The target is the CUB domain of human low-density lipoprotein receptor-related protein 3: CGRRLGSFYGSFASPDLFGAARGPSDLHCTWLVDTQDSRRVLLQLELRLGYDDYVQVYEGLGERGDRLLQTLSYRSNHRPVSLEAAQGRLTVAYHARARSAGHGFNATYQVK

The starting binder is a nanobody (VHH) of 123 residues: QVQLVETGGGLVQAGGSLRLSCVASGGTSSIIAIGWFRQAPGKERDFVAGITSLDGNTYYQDSVKGRFTISRDNAKNTVYLQMNSLKPEDTAVYYCKADARGRYRTEGGYDVWGRGTLVTVSS

Co-folded model of the target and the binder:
């Protein structure tokens, strides 16, 4: 799950889990945003995470620990989150516990 | 649901100008950006220009920079594409597209397209 996005702006979100049984396995989904522009990219998130779910945002492409910008948990639910990344590239990783009661997240991005 | 209607296409000589309009209606508060795409015969639909709702930032494909200008009139829910210095290679059907925030059942963002308006640039 997850995908690559190459536009100057766009939106994405966690998979639709409503109506489908969440599997007995944890989920790990990755979105790679490569605007193909050297300017900064603004990311805005709205979170509806379960207790053990989390979202990690990285600068650049890939989930490199030395480029981790922030780890977000249910503590950030119901309020907007804004982050910026250099060079028009960022990575969003979504982690959901098996049988999570959460509803995931949605995101929008744009080149600044 | 959001609906988009394009107007302003037509026949114009090379070097001329046209202004396209995209009128949005319906649930427009969910729109995060409106953009123009074009499709020439036998080619894929390509991005031309876009404008975001949050801050009005504009974005252009390199081939149209300096010739095309995207703008909006929030009072009329209308986005314009001013096309100057038109070339025969600009001939295409131009489509307006809205990107919108997805909600619960759709989870992802969703997009809406207009029906398109034909622009023909003669040499």

The site lies mainly on the target's strands, with adjoining loops at its edges. At the start, binder Ala33, Phe47, Thr52 and Tyr59 gather around target Tyr9, and Phe47 and Tyr59 also meet target Phe8. Binder Tyr59 rests against target Val111 and hydrogen-bonds to its backbone. Target Gln110 touches binder Thr52 and forms a hydrogen bond with binder Asp55, while binder Ile32 lies against target Thr108.

Residues are numbered sequentially along each chain, not by an antibody scheme. All structures and binding outcomes here are computed predictions, not measurements.

Trial 1 changes binder Glu107 to Met and Tyr110 to Ser, both in CDR3. Predicted binding is greatly reduced. The original residues only graze target Asn106 and Ser11, respectively, and the variant cannot be placed reliably on the target. Such light contacts do not explain so large a loss, though removing a charge and an aromatic ring could alter the loop's shape. The starting design remains the current lead.

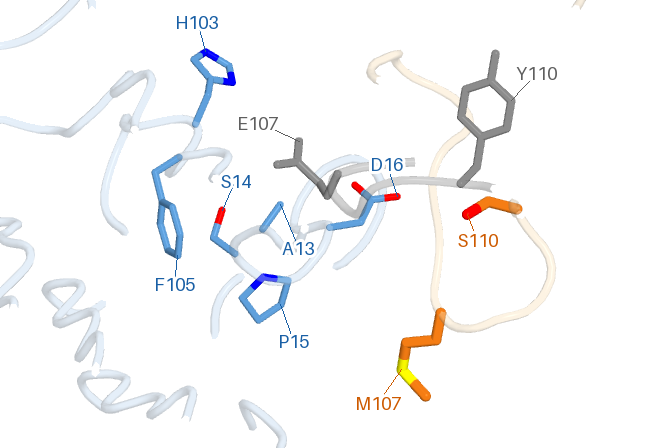
Glu107 to Met and Tyr110 to Ser are overlaid on the earlier complex, with old side chains in gray, new ones in orange and target residues, including Ala13, Pro15, His103 and Phe105, in blue. Each close-up shows one of several predicted models, with close polar atoms joined by dashes; only those that persist from model to model count as bonds in the text.

Trial 2 makes two other CDR3 mutations, Arg105 to Tyr and Gly109 to Ala. By the model, this design is more likely to bind. Where the arginine only brushes target Phe18, the tyrosine lies against target Arg48 and His103, whose flat side-chain groups suit an aromatic partner. The alanine's methyl group firms up a marginal contact with target Ser11. Either mutation could account for the gain, and both enter the current lead.

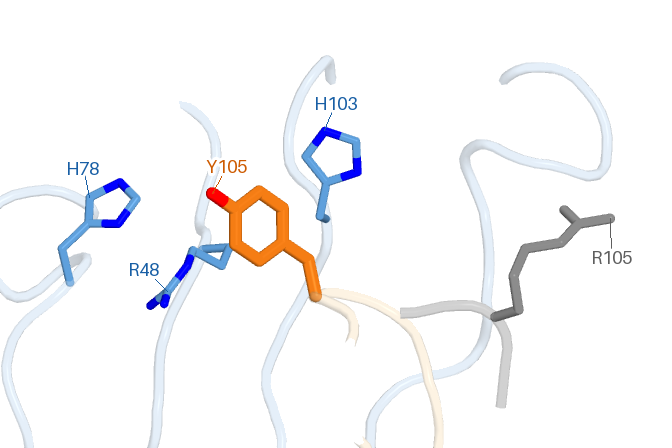
Arg105 to Tyr is shown near target Arg48, His78 and His103, with the old binder overlaid on the new complex.

In trial 3, binder Thr52 to Asn is paired with Tyr59 to Arg in CDR2, and predicted binding is sharply reduced. In the current lead, Thr52 contacts target Tyr9 and Gln110, while Tyr59 spans target Phe8, Tyr9 and Val111 and hydrogen-bonds to Gln110 and the Val111 backbone. No dependable complex emerges for the variant. A flexible, charged arginine may be a poor substitute for a ring on this largely nonpolar patch, but the asparagine could also contribute.

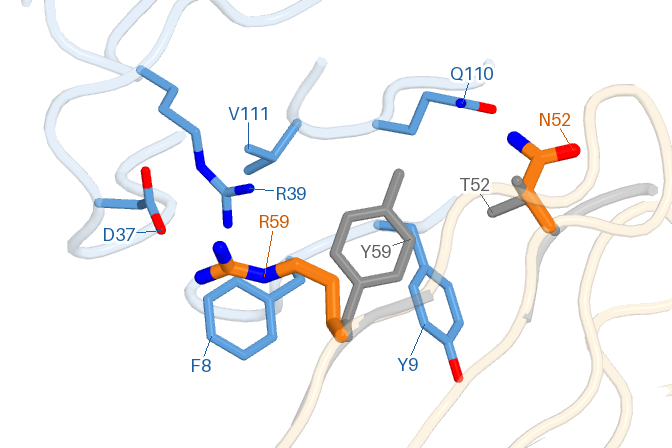
Tyr59 to Arg and Thr52 to Asn are overlaid on the earlier complex beside target Phe8, Tyr9, Gln110 and Val111.

Trial 4 combines binder Asn57 to Thr with Tyr105 to Arg, restoring the starting residue there. Predicted binding is essentially unchanged. Position 57 stays at the fringe of the interface near target Gln110, and position 105 trades its contacts with target Arg48 and His103 for faint ones with Leu17 and Phe18. The tyrosine may therefore matter less than its contacts suggest, unless the threonine offsets its loss. The current lead keeps Asn57 and Tyr105.

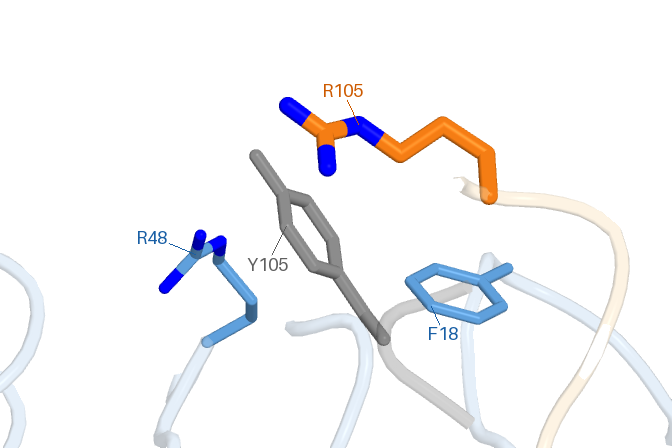
Tyr105 to Arg appears with target Phe18 and Arg48, the old binder superimposed on the new complex.

Trial 5 takes binder Tyr105 to Pro and Ala109 to Asp. The result is far less likely to bind, by the model. The replaced residues contact target Arg48, His103 and Ser11, and the variant has no trustworthy placement to compare with them. Proline restricts the backbone, and aspartate puts a charge where a methyl group meets the target, so either might disturb CDR3. Neither is kept.

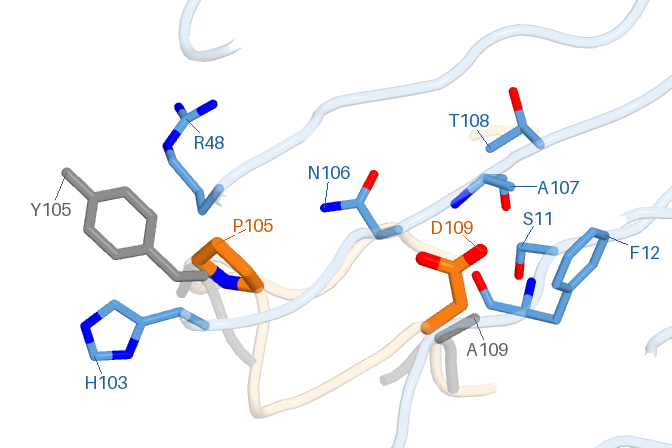
Tyr105 to Pro and Ala109 to Asp are laid over the earlier complex, with target Ser11, Phe12, Arg48 and His103.

Trial 6 changes binder Tyr59 to Ile and Tyr105 to Thr, which greatly reduces predicted binding. The model finds no convincing bound arrangement. Isoleucine is hydrophobic, but it lacks the broad ring that meets target Phe8 and Tyr9 and the hydroxyl that reaches the Val111 backbone. Since binder position 105 tolerates arginine in trial 4, suspicion falls more on position 59, although threonine may carry its own cost.

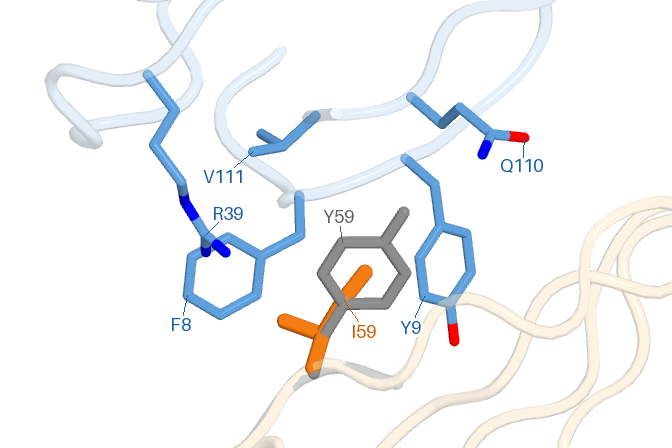
Tyr59 to Ile is superimposed on the earlier complex among target Phe8, Tyr9, Gln110 and Val111.

For trial 7, the mutations are Ile32 to Leu in CDR1 and Leu54 to Tyr in CDR2. The model makes this variant much less likely to bind. In the current lead, Ile32 rests on target Thr108, and Leu54 skims target Leu42, Gln44 and Gln110. Different branching at one position or added bulk at the other might spoil the fit, but the variant yields no reliable structure to tell which.

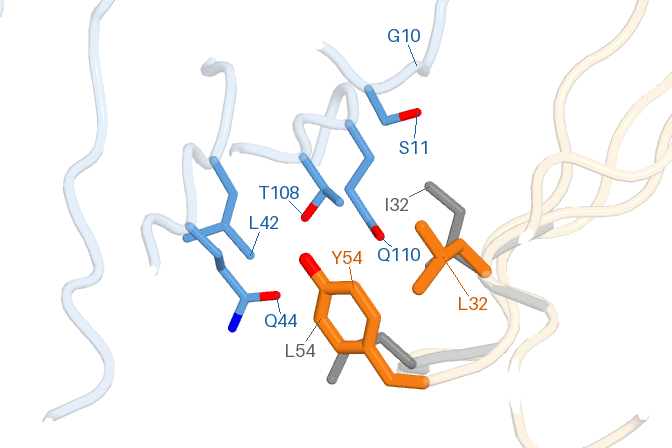
Leu54 to Tyr and Ile32 to Leu are overlaid on the earlier complex near target Leu42, Gln44, Thr108 and Gln110.

Trial 8 pairs binder Leu54 to Phe with Gly102 to His. Predicted binding is reduced by a wide margin. The phenylalanine retains only a glancing contact with target Gln110, and the histidine finds no consistent partner, whereas the glycine just reaches target Asn106. Elsewhere, binder Tyr105 loses target His103 and binder Ala109 loses target Ser11. This suggests a shift in CDR3, perhaps because position 102 needs glycine's small size or flexibility.

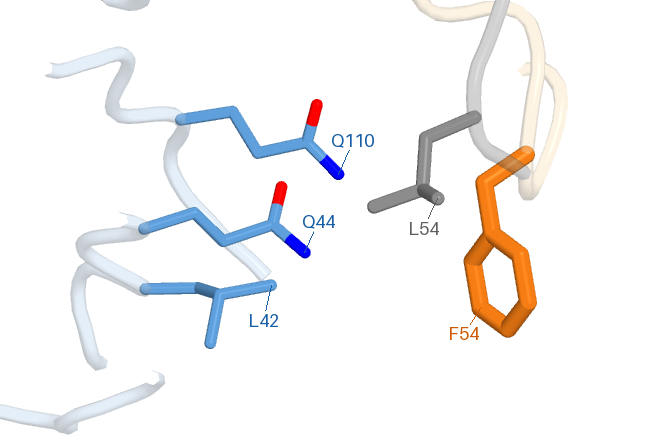
Leu54 to Phe is shown with target Leu42, Gln44 and Gln110.

Trial 9 introduces binder Leu54 to Glu and Tyr105 to Phe, leaving the design far less likely to bind in the model. The nanobody sits differently on the target. Its Glu54 forms a salt bridge with target Arg3 and a hydrogen bond with target Trp31, and its ring at position 105 moves from target Arg48 and His103 to Glu46 and Asn106. These attractive-looking contacts belong to another arrangement, so they do not simply add to the existing interface. Both mutations are dropped.

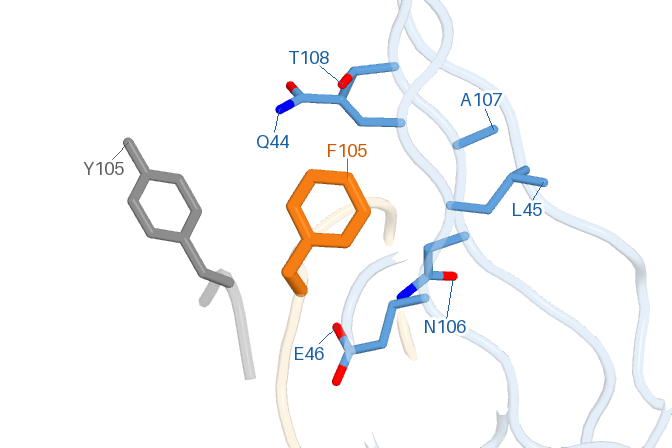
Tyr105 to Phe is drawn near target Gln44, Glu46 and Asn106, with the old binder laid over the new complex.

Trial 10 changes Ile34 to Phe in CDR1 and Arg101 to Asn in CDR3. Predicted binding is heavily reduced, and no well-defined complex results. In the current lead, Arg101 lies along target Asn106 and Thr108 and hydrogen-bonds to both, a reach the shorter asparagine probably cannot match. Binder Ile34 has little contact with target Tyr9, but a larger ring there could disturb the nanobody's own packing.

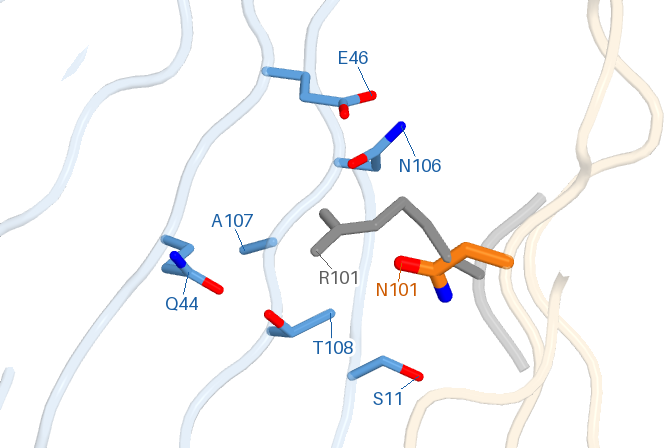
Arg101 to Asn is overlaid on the earlier complex beside target Gln44, Glu46, Asn106 and Thr108.

Trial 11 changes Gly50 to Ala in CDR2 and Tyr104 to Phe in CDR3. Predicted binding is improved. The alanine closes up against target Tyr9, which the glycine scarcely reaches. Binder Tyr104 only grazes target Asn106, but the phenylalanine settles among target Leu17, Glu46, Leu47, Arg48, His103, Phe105 and Asn106. Without a hydroxyl to satisfy, the ring may be easier to bury in this pocket.

Hydrogen bonds also appear between binder Asn57 and the target Val111 backbone, and between the binder Gly102 backbone and target Asn106. In exchange, binder Phe47 and Thr52 ease away from target Tyr9, and binder Tyr105 from target Arg48. Both mutations join the current lead, with their shares of the gain unresolved.

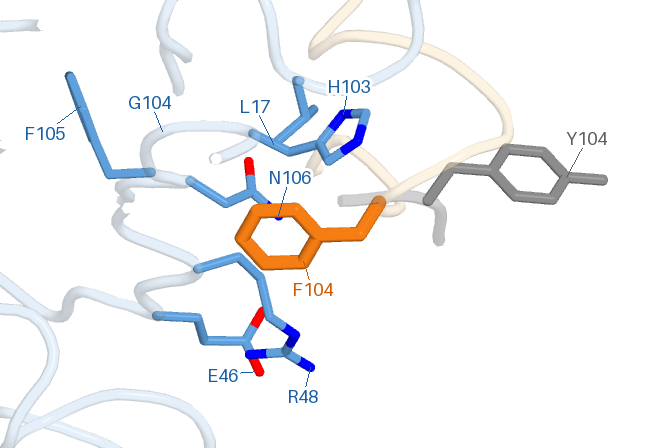
Tyr104 to Phe is shown with target Leu17, Glu46, Arg48, His103, Phe105 and Asn106.

In trial 12, binder Tyr59 to Pro accompanies Tyr105 to Pro. By the model, binding becomes far less likely. In the current lead, Tyr59 holds target Phe8, Tyr9 and Val111, while Tyr105 touches target His103 and shares a backbone-to-backbone hydrogen bond with target Leu17. The variant cannot be positioned with any certainty. Proline removes both the aromatic ring and the backbone NH, so it could disrupt contacts and local structure at either position.

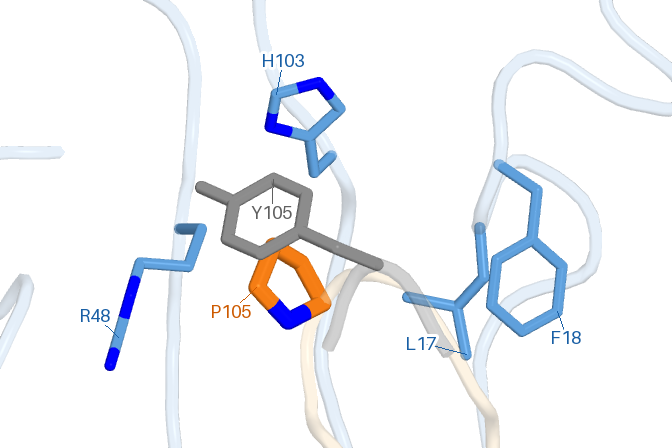
Tyr105 to Pro appears beside target Leu17, Phe18, Arg48 and His103.

Trial 13 combines binder Thr52 to Ala with Phe104 to Tyr, and predicted binding is reduced. The alanine keeps little of the threonine's contact with target Gln110. The tyrosine stays at the pocket and hydrogen-bonds to the backbone of target Glu46 and Asn106, but loses Leu17, Leu47 and His103. Binder Tyr59 gains a hydrogen bond to target Gln110, while the binder Ala100 backbone loses its bond to target Ser11. The added polar contacts apparently do not repay the lost packing, though either mutation may be responsible.

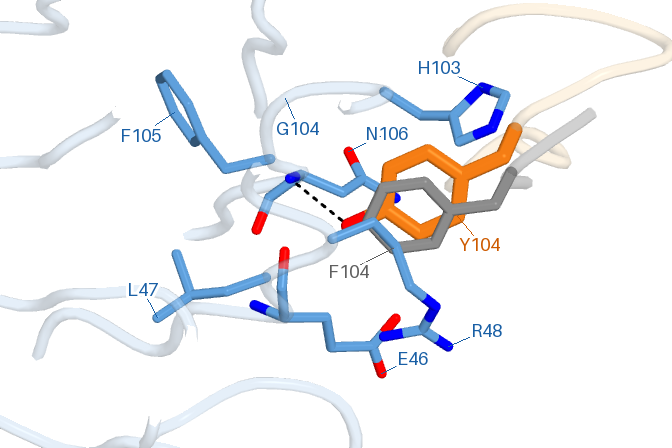
Phe104 to Tyr is drawn among target Glu46, Leu47, Arg48, His103, Phe105 and Asn106.

Trial 14 takes binder Phe104 to Ile and Tyr110 to Leu. This design is less likely to bind than the current lead, by the model. The isoleucine touches target Glu46, Arg48 and His103 but misses Leu17, Leu47 and Phe105, suggesting that it underfills the pocket. The leucine reaches target Ser11 and Phe12, whereas the tyrosine has no lasting target contact. The pair is not carried forward.

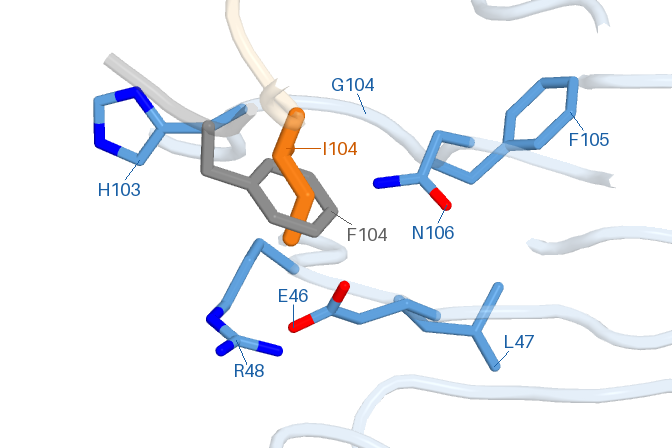
Phe104 to Ile is shown near target Glu46, Arg48, His103 and Phe105.

Trial 15 pairs binder Tyr59 to Trp with Tyr110 to Ile. Predicted binding is greatly reduced, with no credible placement on the target. Tryptophan is aromatic, but it may be too bulky beside target Phe8 and Tyr9, and it lacks the hydroxyl that bonds to the Val111 backbone. Binder Tyr110 has no stable target contact to lose, which points toward position 59 without clearing the isoleucine.

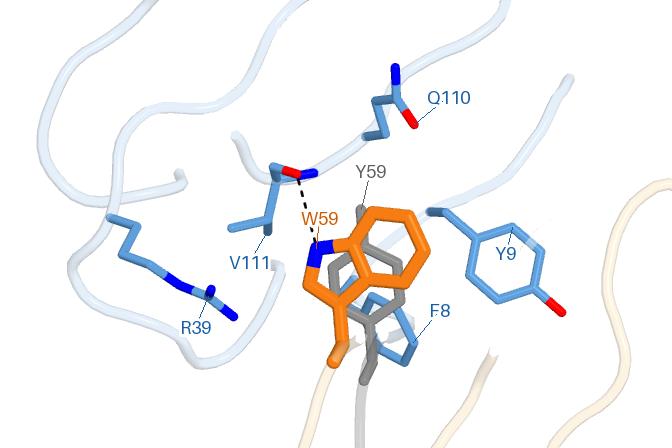
Tyr59 to Trp appears with target Phe8, Tyr9, Arg39, Gln110 and Val111.

Trial 16 makes a single binder mutation, Tyr110 to Leu. The design becomes more likely to bind, by the model. The leucine lies against target Phe12, supplying a nonpolar contact that the tyrosine does not hold. Alongside this, binder Arg101 gains contact with target Asn106 as binder Phe104 gives it up. Because the leucine helps alone, the loss in trial 14 can be traced to Phe104 to Ile. Leu110 becomes part of the current lead.

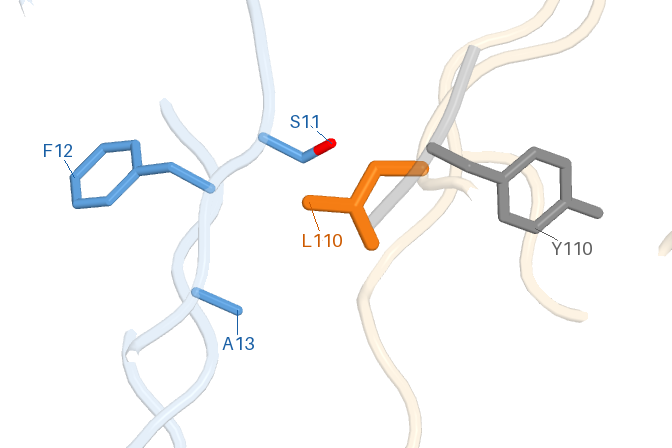
Tyr110 to Leu is drawn beside target Ser11, Phe12 and Ala13.

Trial 17 changes Gly35 to Asn in CDR1 and Gly102 to Ile in CDR3. Predicted binding is sharply reduced. The asparagine turns a faint contact with target Tyr9 into a hydrogen bond, and the isoleucine keeps the backbone bond to target Asn106 while reaching Ser11 and Phe12. Binder Thr52 and Asp99 gain hydrogen bonds to target Gln110 and Tyr9, respectively, and binder Arg103 forms a salt bridge with target Glu46.

Against that, binder Phe47 leaves target Phe8, and the hydrogen bonds from binder Asp55 and Ala100 to target Gln110 and Ser11 disappear. The new side chains may force a less favorable fit despite the contacts they add. Both glycines stay.

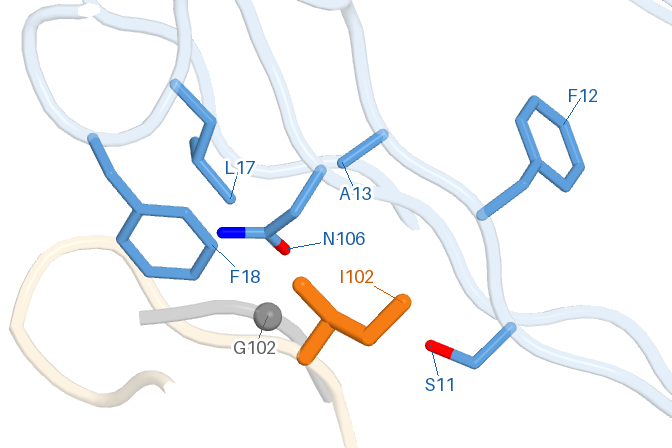
Gly102 to Ile is shown with target Ser11, Phe12, Leu17, Phe18 and Asn106.

Trial 18 changes only binder Asp55 to Ser, in CDR2, and the model finds it much less likely to bind. Serine still hydrogen-bonds to target Gln110, and binder Thr52 gains a bond to the same residue, while binder Arg101 loses its packing against target Asn106. These small shifts do not explain the size of the drop. The aspartate's charge or its influence on the loop's shape may matter, and it is retained.

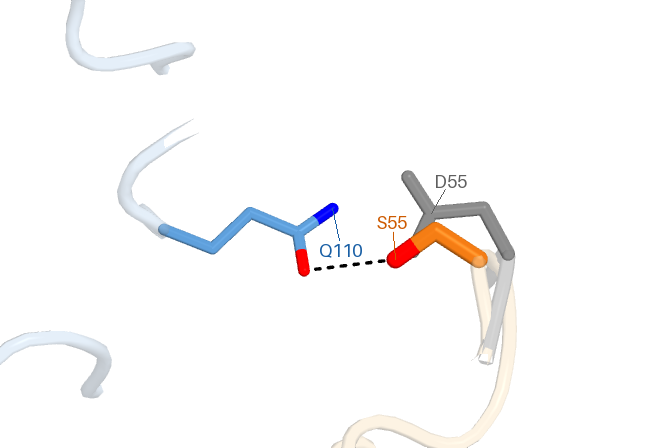
Asp55 to Ser appears next to target Gln110.

Trial 19 combines binder Arg103 to Ile with Phe104 to Leu. Predicted binding is greatly reduced. Position 103 loses its slight contacts with target Leu17 and Phe18, and the leucine holds only target Arg48 and Phe105 in the pocket. As with isoleucine at position 104, an aliphatic side chain seems to fill the space less well than the ring, although losing the arginine may add to the cost.

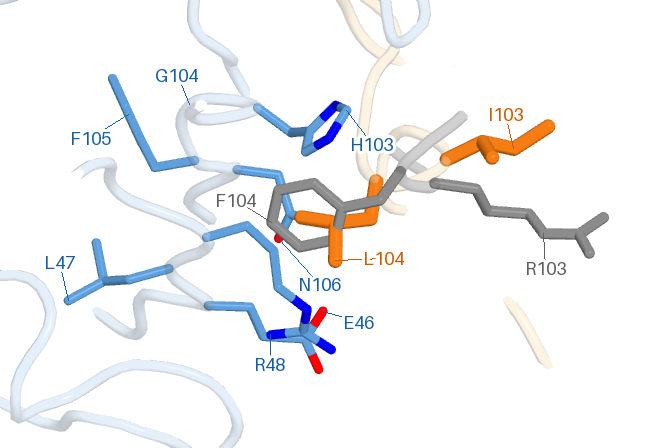
Phe104 to Leu and Arg103 to Ile are drawn with target Glu46, Leu47, Arg48, His103 and Phe105.

The best design overall comes from trial 16 and carries Gly50 to Ala, Tyr104 to Phe, Arg105 to Tyr, Gly109 to Ala and Tyr110 to Leu. Its predicted binding is greatly improved over the start, and its interface is modelled with confidence.

Its sequence is: QVQLVETGGGLVQAGGSLRLSCVASGGTSSIIAIGWFRQAPGKERDFVAAITSLDGNTYYQDSVKGRFTISRDNAKNTVYLQMNSLKPEDTAVYYCKADARGRFYTEGALDVWGRGTLVTVSS

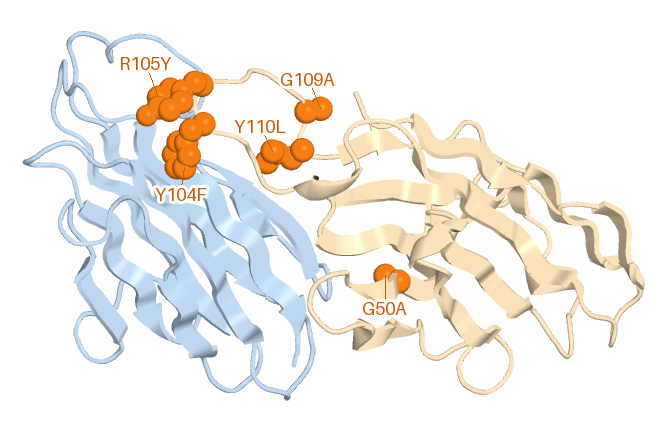
The whole final complex shows the target in pale blue and the binder in pale orange, with side chains that differ from the start as orange spheres.

The predictions favor a binder that covers both the aromatic patch at target Phe8 and Tyr9 and the pocket bounded by target Leu17, Glu46, Leu47, Arg48, His103 and Phe105. At the patch, they favor binder Tyr59, with a ring for packing and a hydroxyl for the target Val111 backbone, supported by binder Phe47 and the small Ala33 and Ala50. In the pocket, they favor binder Phe104. Isoleucine does worse there, as do the designs pairing tyrosine or leucine with another mutation.

Around these anchors, the clearest single-position evidence supports binder Leu110 against target Phe12 and binder Asp55 beside target Gln110, where serine's hydrogen bond is not enough. The favored design also uses the long, polar binder Arg101 to hydrogen-bond with target Gln44 and Thr108, and the backbone of binder Ala100, Gly102 and Tyr105 to bond with target Ser11, Asn106 and Leu17. The need for an aromatic side chain at binder position 105 is less certain.

The predictions argue against replacing binder Tyr59, enlarging Gly102, putting proline at position 105, or exchanging Leu54 for an aromatic or acidic residue, though each of these warnings rests on paired mutations. They favor modest gains in nonpolar fit that preserve the existing arrangement over extra hydrogen bonds or salt bridges that come with rearranging it.